The starting design is a 115-residue nanobody modelled against the carrier domain of easA, a nonribosomal peptide synthetase from Emericella nidulans.

Target: TNNEVVEKDIREICAEVLRRPVGKIKLDKSFIAQGGDSLLAIKLMARCGEAGYTITINDMLQATSIRELCQSVKLAE

Starting design: EVQLVESGGGLVQTGDSLRLSCAASGSLSIFKTVAWFRQAPGKQRELVARVYKSGSLLYADFAKVRFTISRDTAKQTVYLQMSSLRPEDTAVYYCAVFSRYSAYWGQGTQVTVSS

Folding the sequences together gives this model.
Amino acid sequence: TNNEVVEKDIREICAEVLRRPVGKIKLDKSFIAQGGDSLLAIKLMARCGEAGYTITINDMLQATSIRELCQSVKLAE
Amino acid sequence: EVQLVESGGGLVQTGDSLRLSCAASGSLSIFKTVAWFRQAPGKQRELVARVYKSGSLLYADFAKVRFTISRDTAKQTVYLQMSSLRPEDTAVYYCAVFSRYSAYWGQGTQVTVSS
């Protein structure tokens, strides 16, 4: 439940950063596999921060999917 | 820098309604979202509802039917209208805004729902 809300938020942010419709963002694929790169990963981090989510470059590089990335997301303090 | 103050919490009965208010000390327009979170005893803080600058809304599944987030931009205030309250809604409710570098949380308002 809480994880599903985070996934919806992160999926929408990924769509914004990758400039794709949210329906085209696959939760079972990584950000990098869907057209992300290191510059876009920095942008993703910043946009997630504006929504209250903290993720790191390391988390993004290690995650094999958006769903997995969402498991490492922390609430900004 | 912005300060947020929640109000409107209290002790109510199952089935009751409450309206929570979040008053901001400055303009909320500089933030992409304003959100309500809650934290029940022994649990992690969880999102309840979010309003985006665009006007778009996001609700947690437990809140979709029973809760409504709204914003009064003239008053720099965000509301959470809660209806059909249940004991599991018992929590401290917080409003929050975020920048790239900072999180701004209110001190919270306690909602207690008795059976």
């Amino acid at each position: 439940t809480n994880n599903e809300v985070v996934e919806k938020d992160i999926r929408e942010i990924c769509a914004e950063v990758l400039r794709r419709p949210v329906g085209k963002i696959k939760l079972d694929k990584s950000f990098i596999a869907q057209g992300g790169d290191s510059l876009l990963a920095i942008k993703l981090m910043a946009r997630c921060g504006e929504a209250g989510y903290t993720i790191t470059i390391n988390d993004m590089l290690q995650a094999t999917s958006i769903r997995e990335l969402c498991q490492s997301v922390k609430l900004a303090e | 820098e912005v300060q947020l103050v929640e109000s409107g919490g209290g002790l109510v009965q199952t089935g009751d309604s409450l309206r929570l208010s979040c008053a901001a000390s400055g303009s909320l327009s500089i933030f992409k979202t304003v959100a309500w979170f809650r934290q029940a005893p022994g649990k992690q803080r969880e999102l309840v509802a979010r309003v985006y600058k665009s006007g778009s809304l996001l609700y947690a599944d437990f809140a979709k039917v029973r809760f409504t987030i709204s914003r009064d931009t003239a008053k720099q205030t965000v509301y959470l209208q809660m209806s059909s309250l249940r004991p599991e809604d018992t929590a401290v409710y917080y409003c929050a805004v975020f920048s790239r570098y900072s999180a701004y949380w209110g001190q919270g308002t306690q909602v207690t729902v008795s059976s």

Numbering is sequential along each chain, with no antibody scheme. The binder's CDR2 faces an acidic helix, where Arg50 forms a salt bridge with target Asp9 and Tyr52 hydrogen bonds to it. From CDR1, Lys32 pairs with target Glu16 and Glu50. In CDR3, Phe98 lies over target Glu50, Ala51, Gly52 and Ala76, while framework residues Phe37, Arg45 and Trp105 gather around target Leu75.

All structures and binding effects here are computed, and would need experiments to confirm them.

## Mutant 1: Tyr52 to Val, Phe98 to Tyr

Binder Tyr52 hydrogen bonds to target Asp9, and Phe98 covers the patch around target Ala51. Swapping both brings a large loss in predicted affinity, and no reliable pose emerges. Valine cannot make the hydrogen bond, and tyrosine's hydroxyl may crowd the patch, so either could be responsible.

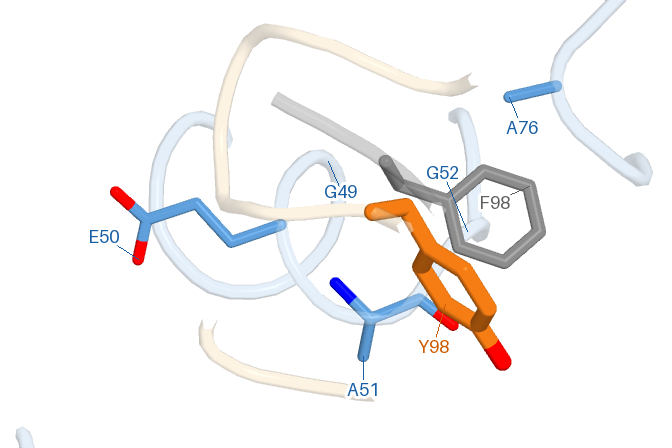
Phe98 to Tyr laid onto the earlier pose, with the old side chain gray, the new one orange, and target residues, including Ala51, Gly52 and Ala76, blue. In every panel, a dashed line is a polar contact in that particular model; the discussion ignores those that don't recur across predictions.

## Mutant 2: Lys32 to Arg, Phe98 to Pro

Binder Lys32 pairs with target Glu16 and Glu50, and Phe98 also leans on Glu50. With these swaps, the binder may well hold the target far less avidly. Its position becomes uncertain. Arginine preserves the charge, which makes proline, with its constrained backbone and no aromatic ring, the likelier cause.

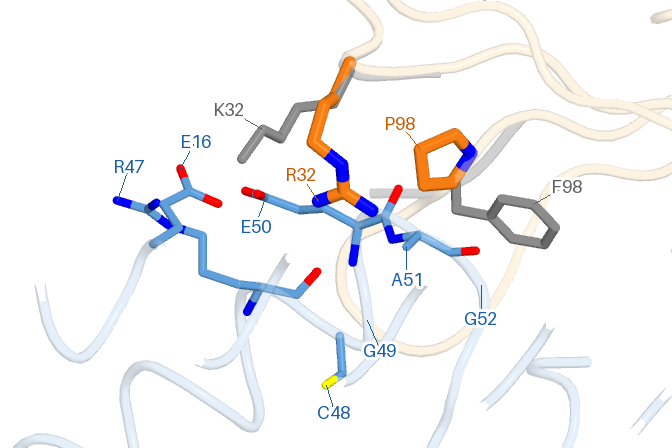
Lys32 to Arg and Phe98 to Pro on the earlier pose, near target Glu16, Glu50 and Ala51.

## Mutant 3: Arg50 to Met, Tyr59 to Leu

Binder Arg50 engages target Asp9 and the backbone of Ala51, while Tyr59 only brushes target Val5. The pair seems to diminish predicted affinity sharply, leaving no dependable pose. Methionine is long but uncharged, so it probably cannot replace arginine's polar contacts.

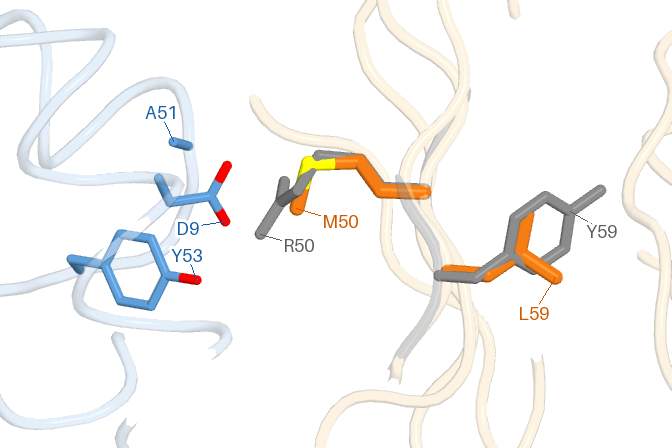
Arg50 to Met and Tyr59 to Leu on the earlier pose, with target Asp9, Ala51 and Tyr53.

## Mutant 4: Arg50 to Asn, Ser99 to Phe

Binder Arg50, the partner of target Asp9, now changes alongside Ser99, which grazes target Gly49 and Glu50. The computed result is probably a much worse binder, with no clear placement. Short, neutral asparagine cannot form the salt bridge, and the bulky phenylalanine may add trouble.

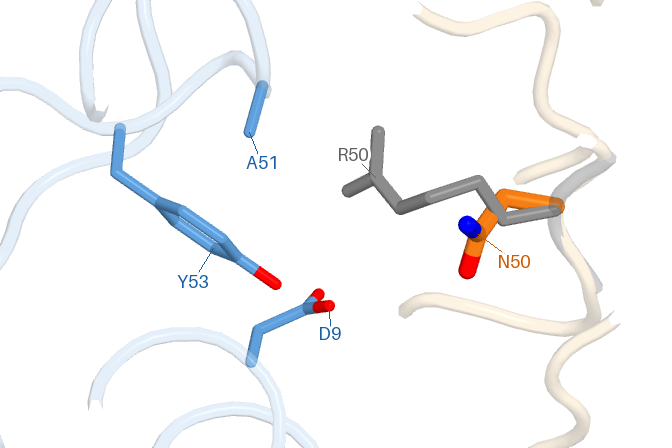
Arg50 to Asn on the earlier pose, with target Asp9, Ala51 and Tyr53.

## Mutant 5: Arg50 to Trp, Ser99 to Leu

The same binder positions change, one bridging to target Asp9 and the other skimming target Glu50. These swaps are predicted to weaken binding greatly, and the pose is unresolved. Tryptophan's size apparently does not substitute for charge, although leucine's share is unknown.

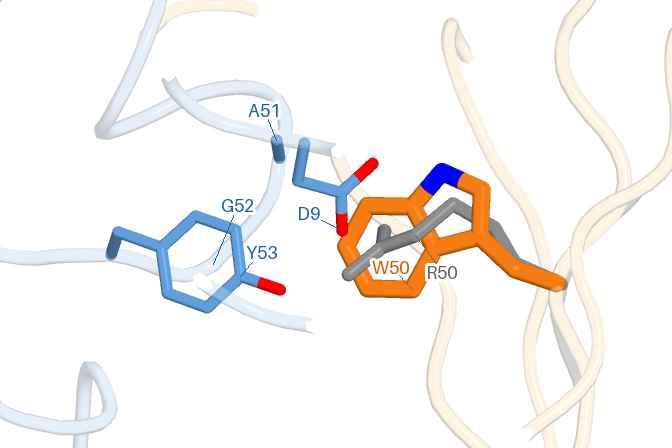
Arg50 to Trp on the earlier pose, near target Asp9, Ala51 and Tyr53.

## Mutant 6: Tyr52 to Phe, Ser99 to Gly

Binder Tyr52 gives up the hydroxyl that bonds to target Asp9, and Ser99, beside target Gly49 and Glu50, gives up its side chain. Predicted affinity comes out about level, and the starting design stays the best so far.

Phe52 rests against target Ala51, and binder Thr33 gains a hydrogen bond to the backbone of target Glu50. Binder Lys32 loses its salt bridges but also escapes the like charge of target Arg47. These changes may roughly cancel.

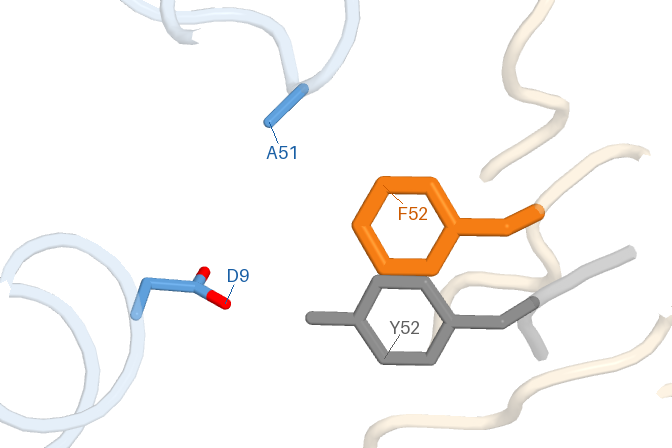
Tyr52 to Phe, with target Asp9 and Ala51.

## Mutant 7: Phe98 to Leu, Arg100 to His

Binder Phe98 covers the patch around target Ala51, and Arg100 lies along target Ala46 and Glu50. With both replaced, the binder is expected to grip far less avidly, and it finds no convincing pose. The smaller side chains may leave CDR3 too little surface against the target.

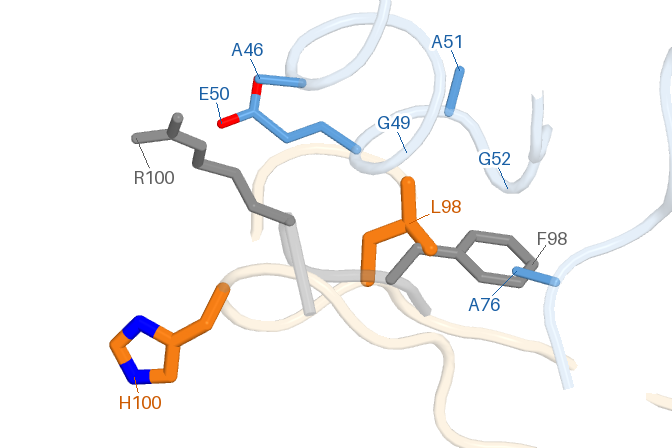
Phe98 to Leu and Arg100 to His on the earlier pose, near target Ala46, Glu50 and Ala76.

## Mutant 8: Ile30 to Arg, Tyr52 to Arg

Binder Ile30 has no lasting target contact, while Tyr52 hydrogen bonds to target Asp9. The swaps seem to enhance predicted affinity, and both carry forward in the best design so far.

Arg52 forms salt bridges with target Asp9 and Glu16, the latter no longer paired with binder Lys32. Binder Arg50 trades its backbone hydrogen bond for a bridge to target Glu12. Binder Thr33 bonds to the target's Glu50 backbone, and Leu58 reaches target Asp9. Positive charge facing the acidic helix likely explains the gain, though Arg30, still without a steady partner, could help indirectly.

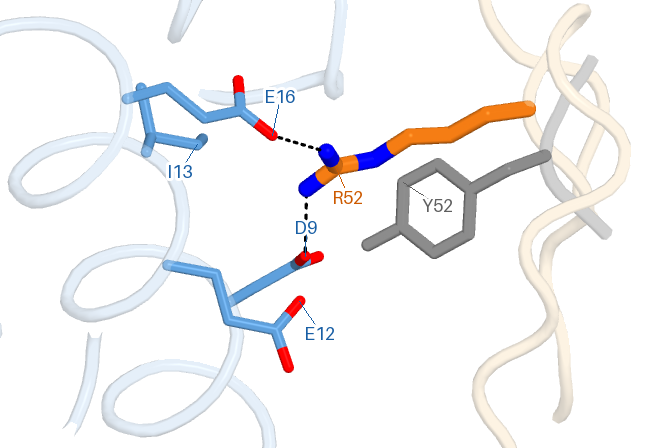
Tyr52 to Arg, with target Asp9, Glu12, Ile13 and Glu16.

## Mutant 9: Thr33 to Val, Arg52 to Gln

Binder Thr33 bonds to the backbone of target Glu50 and touches Ala51, while Arg52 bridges target Asp9 and Glu16. The prediction points to a much worse binder with no settled pose. Valine lacks the hydroxyl and glutamine lacks the charge, so both plausibly remove a polar anchor.

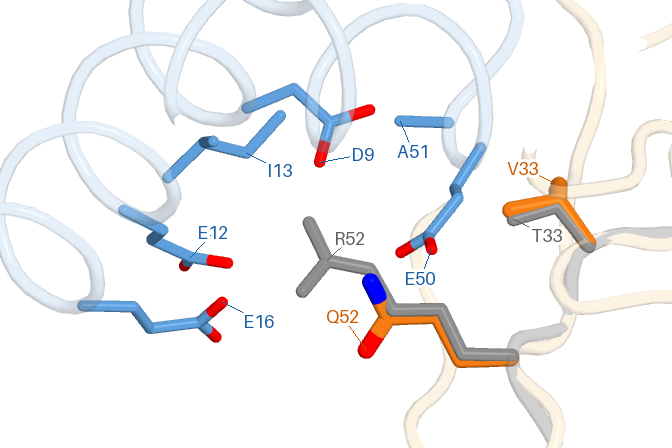
Arg52 to Gln and Thr33 to Val on the earlier pose, near target Asp9, Glu16 and Glu50.

## Mutant 10: Thr33 to Leu, Ser99 to Glu

Binder Thr33 hydrogen bonds to the backbone of target Glu50, a residue that Ser99 lightly touches. These swaps weaken modelled binding severely, and no trustworthy pose remains. Leucine cannot keep the hydrogen bond, and the new glutamate may be repelled by Glu50.

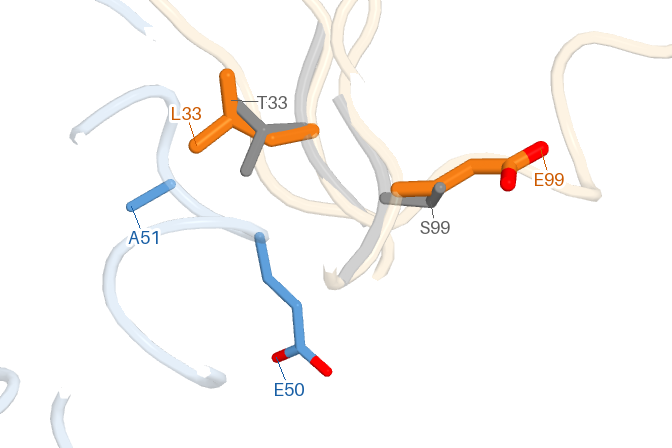
Thr33 to Leu and Ser99 to Glu on the earlier pose, with target Glu50 and Ala51.

## Mutant 11: Tyr59 to Arg, Phe98 to Asn

Binder Tyr59 brushes target Val5, and Phe98 sits over target Ala51, Gly52 and Ala76. The swaps bring a steep drop in predicted affinity and an uncertain pose. Small, polar asparagine is probably a poor cover for this largely nonpolar patch, though Arg59 may contribute.

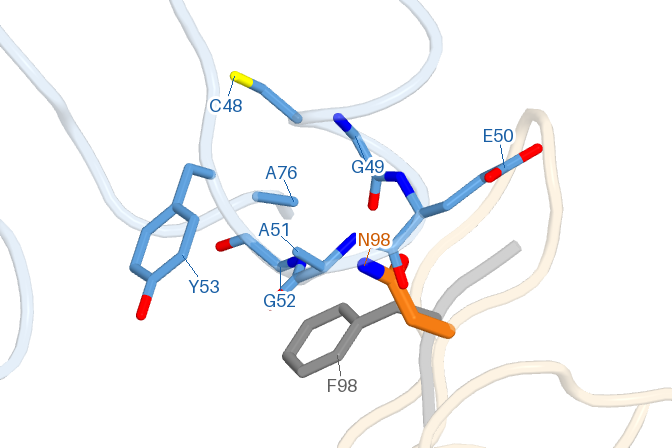
Phe98 to Asn on the earlier pose, near target Ala51, Gly52 and Ala76.

## Mutant 12: Ser99 to Arg, Tyr101 to Asn

Both binder residues are peripheral, with Ser99 grazing target Gly49 and Glu50, and Tyr101 grazing target Ala46. With these swaps, the modelled binder may well hold on more avidly, and it becomes the best design so far.

Arg99 remains a glancing contact, and Asn101 has no steady partner. Binder Phe98 loses its packing against target Glu50, as does Arg100 against target Ala46. The contacts do not explain the gain.

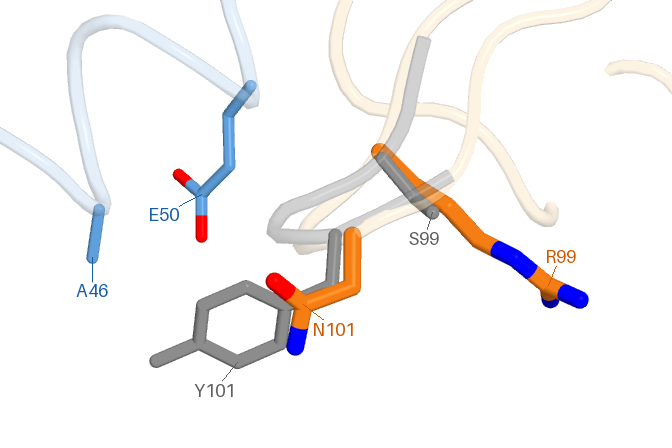
Ser99 to Arg and Tyr101 to Asn, with target Ala46 and Glu50.

## Mutant 13: Arg52 to Pro, Arg100 to Ala

Binder Arg52 by now pairs with target Asp9, Glu12 and Glu16, while Arg100 leans on target Glu50. Replacing them seems to cut predicted affinity heavily.

Ala100 touches target Ala46, but Pro52 makes no lasting contact. Binder Arg50 also loses target Glu12, and Leu58 loses target Val5. Dismantling so much of the charged network is the likely cost.

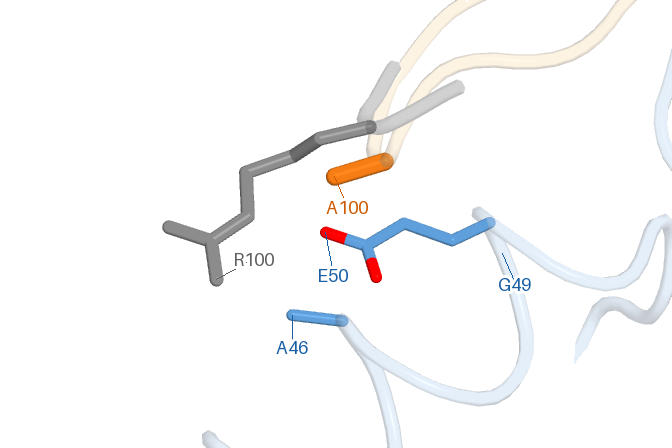
Arg100 to Ala, with target Ala46, Gly49 and Glu50.

## Mutant 14: Thr33 to Ala, Phe98 to Tyr

Binder Thr33 holds the backbone of target Glu50, and Phe98 covers target Ala51, Gly52 and Ala76. This is probably a far worse binder, according to the prediction, and it cannot be placed reliably. Removing a bonded hydroxyl and adding one at a nonpolar patch could each hurt.

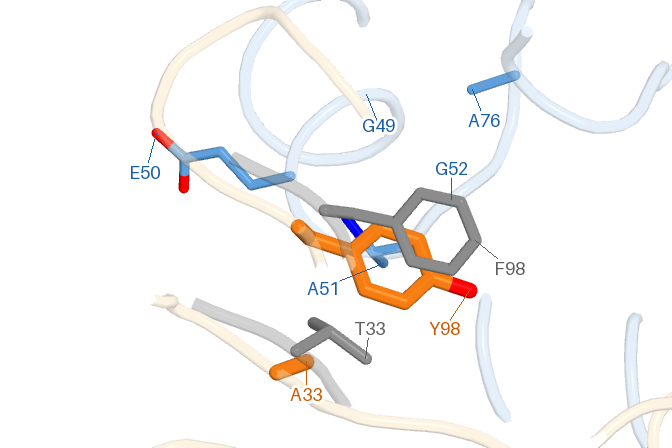
Phe98 to Tyr and Thr33 to Ala on the earlier pose, near target Glu50, Ala51 and Ala76.

## Mutant 15: Ser56 to Leu, Tyr59 to Asn

Binder Ser56 just reaches target Glu12, and Tyr59 just reaches target Val5. The swaps are predicted to weaken binding. Both new residues keep the same faint contacts, so the interface offers no clear explanation.

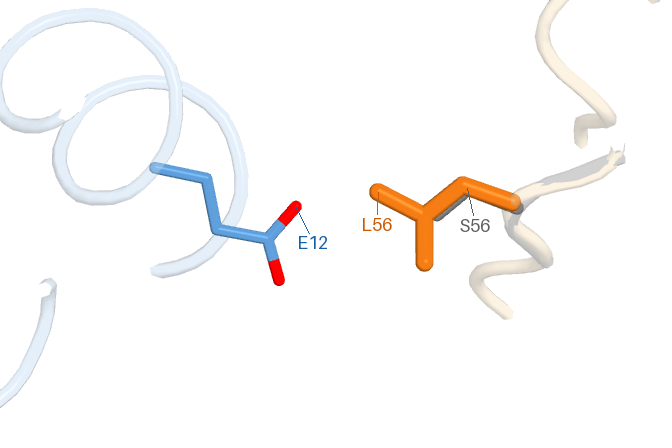
Ser56 to Leu, with target Glu12.

## Mutant 16: Phe98 to Trp, Arg99 to Tyr

Binder Phe98 fits against target Ala51, Gly52 and Ala76, while Arg99 skims target Gly49 and Glu50. The outcome is a large loss of predicted affinity, without a credible pose. Tryptophan may be too big for the site, although its effect cannot be separated from that of Tyr99.

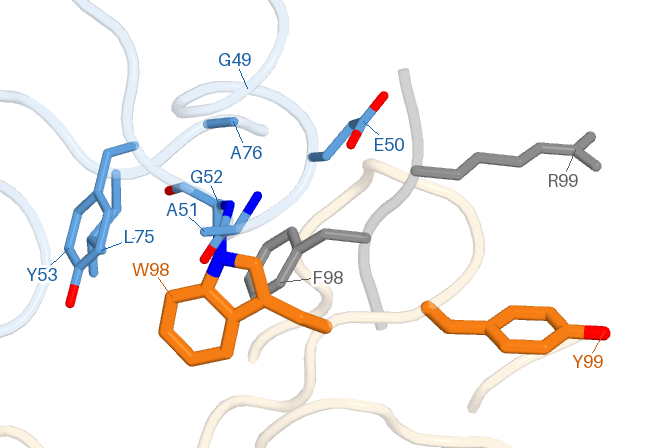
Phe98 to Trp and Arg99 to Tyr, near target Glu50, Ala51, Gly52 and Ala76.

## Mutant 17: Val34 to Glu, Arg99 to Ala

Binder Val34 makes no steady target contact, and Arg99 only skirts target Gly49 and Glu50. With these swaps, the modelled binder may well bind more avidly, and both join the best design so far.

Glu34 has no regular partner either, and Ala99 keeps the light touch, but binder Arg100 regains its packing against target Ala46. A smaller neighbour may let it settle, though neither swap is tested alone.

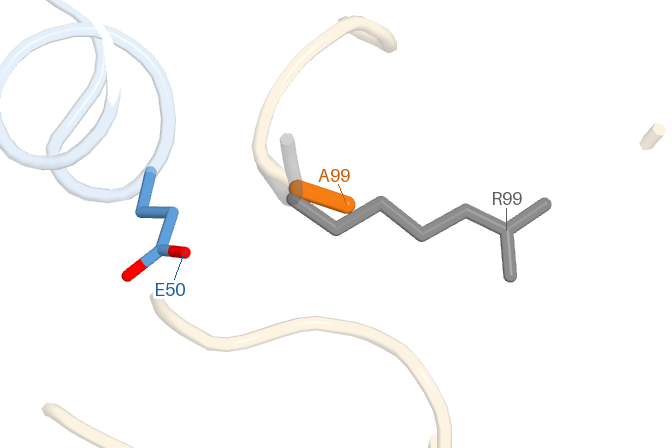
Arg99 to Ala, with target Glu50.

## Mutant 18: Arg50 to Ala, Tyr59 to Val

Binder Arg50 bridges target Asp9 and Glu12, and Tyr59 brushes target Val5. The swaps seem to diminish predicted affinity greatly. The binder adopts a different pose, with Ala50 faintly touching target Leu39 and Ile42 and Val59 lacking steady contact. This suggests that Arg50 helps set the binder's position.

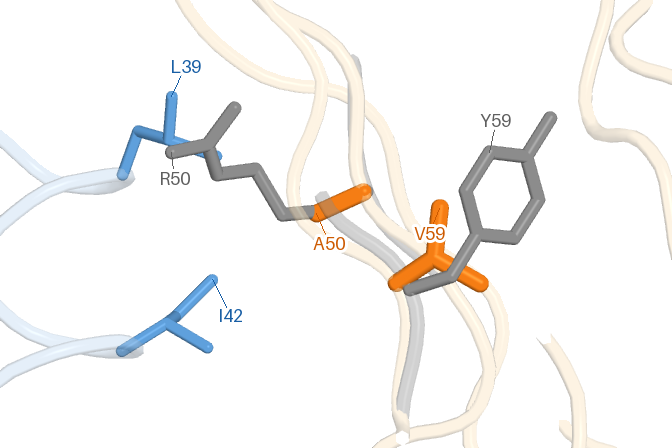
Arg50 to Ala and Tyr59 to Val, with the old binder laid onto the new pose near target Leu39 and Ile42.

## Mutant 19: Arg50 to Glu, Tyr59 to Val

Binder Arg50, paired with target Asp9 and Glu12, reverses its charge, and Tyr59 beside target Val5 again becomes valine. The computed result is probably a far worse binder, with no well-defined pose. Glutamate would likely repel the acids that arginine attracts.

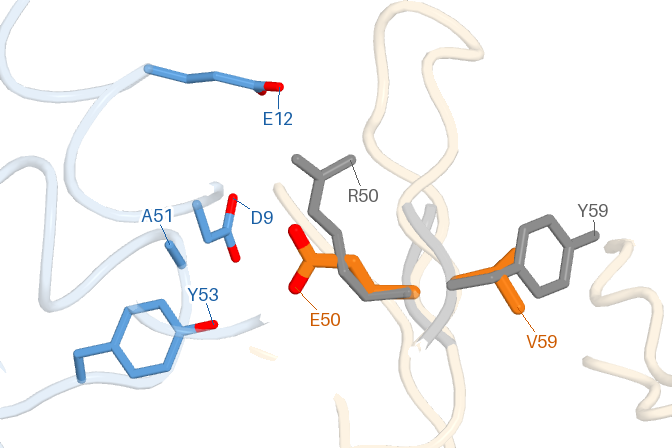
Arg50 to Glu and Tyr59 to Val on the earlier pose, near target Asp9 and Glu12.

## What the target wants

The best design overall is mutant 17: EVQLVESGGGLVQTGDSLRLSCAASGSLSRFKTEAWFRQAPGKQRELVARVRKSGSLLYADFAKVRFTISRDTAKQTVYLQMSSLRPEDTAVYYCAVFARNSAYWGQGTQVTVSS

It carries Ile30 to Arg, Val34 to Glu, Tyr52 to Arg, Ser99 to Ala and Tyr101 to Asn. It is predicted to bind far better than the start, through a confidently modelled interface.

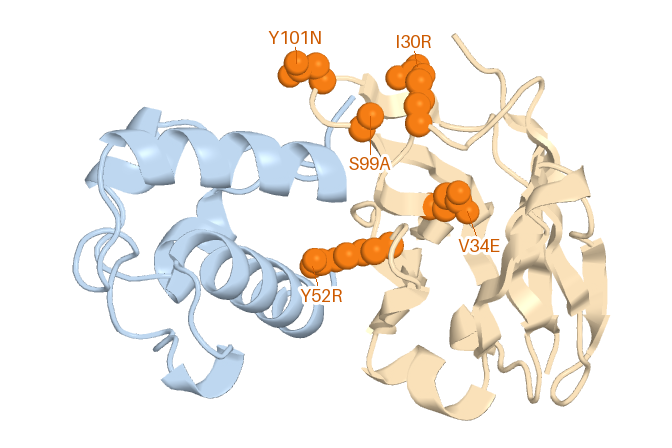
The final complex, with the target pale blue, the binder pale orange, and side chains that differ from the start as orange spheres.

The predictions favor arginines at binder positions 50 and 52, facing target Asp9, Glu12 and Glu16. They also favor phenylalanine at 98 over target Ala51, Gly52 and Ala76, and threonine at 33 to hydrogen bond with the target's Glu50 backbone. Every mutant that replaces Arg50, Arg52, Phe98 or Thr33 fares far worse, although each carries a second swap.

Around this core, binder Leu47 and Leu58 cover target Val5, and Phe37, Arg45 and Trp105 surround target Leu75, all untested by any swap. Binder position 99 looks more permissive, with serine, glycine, arginine and alanine all appearing in competitive designs. The predictions argue against neutral or acidic replacements for the paired arginines, against losing the hydroxyl at 33, and against shrinking, enlarging or adding polarity to the ring at 98.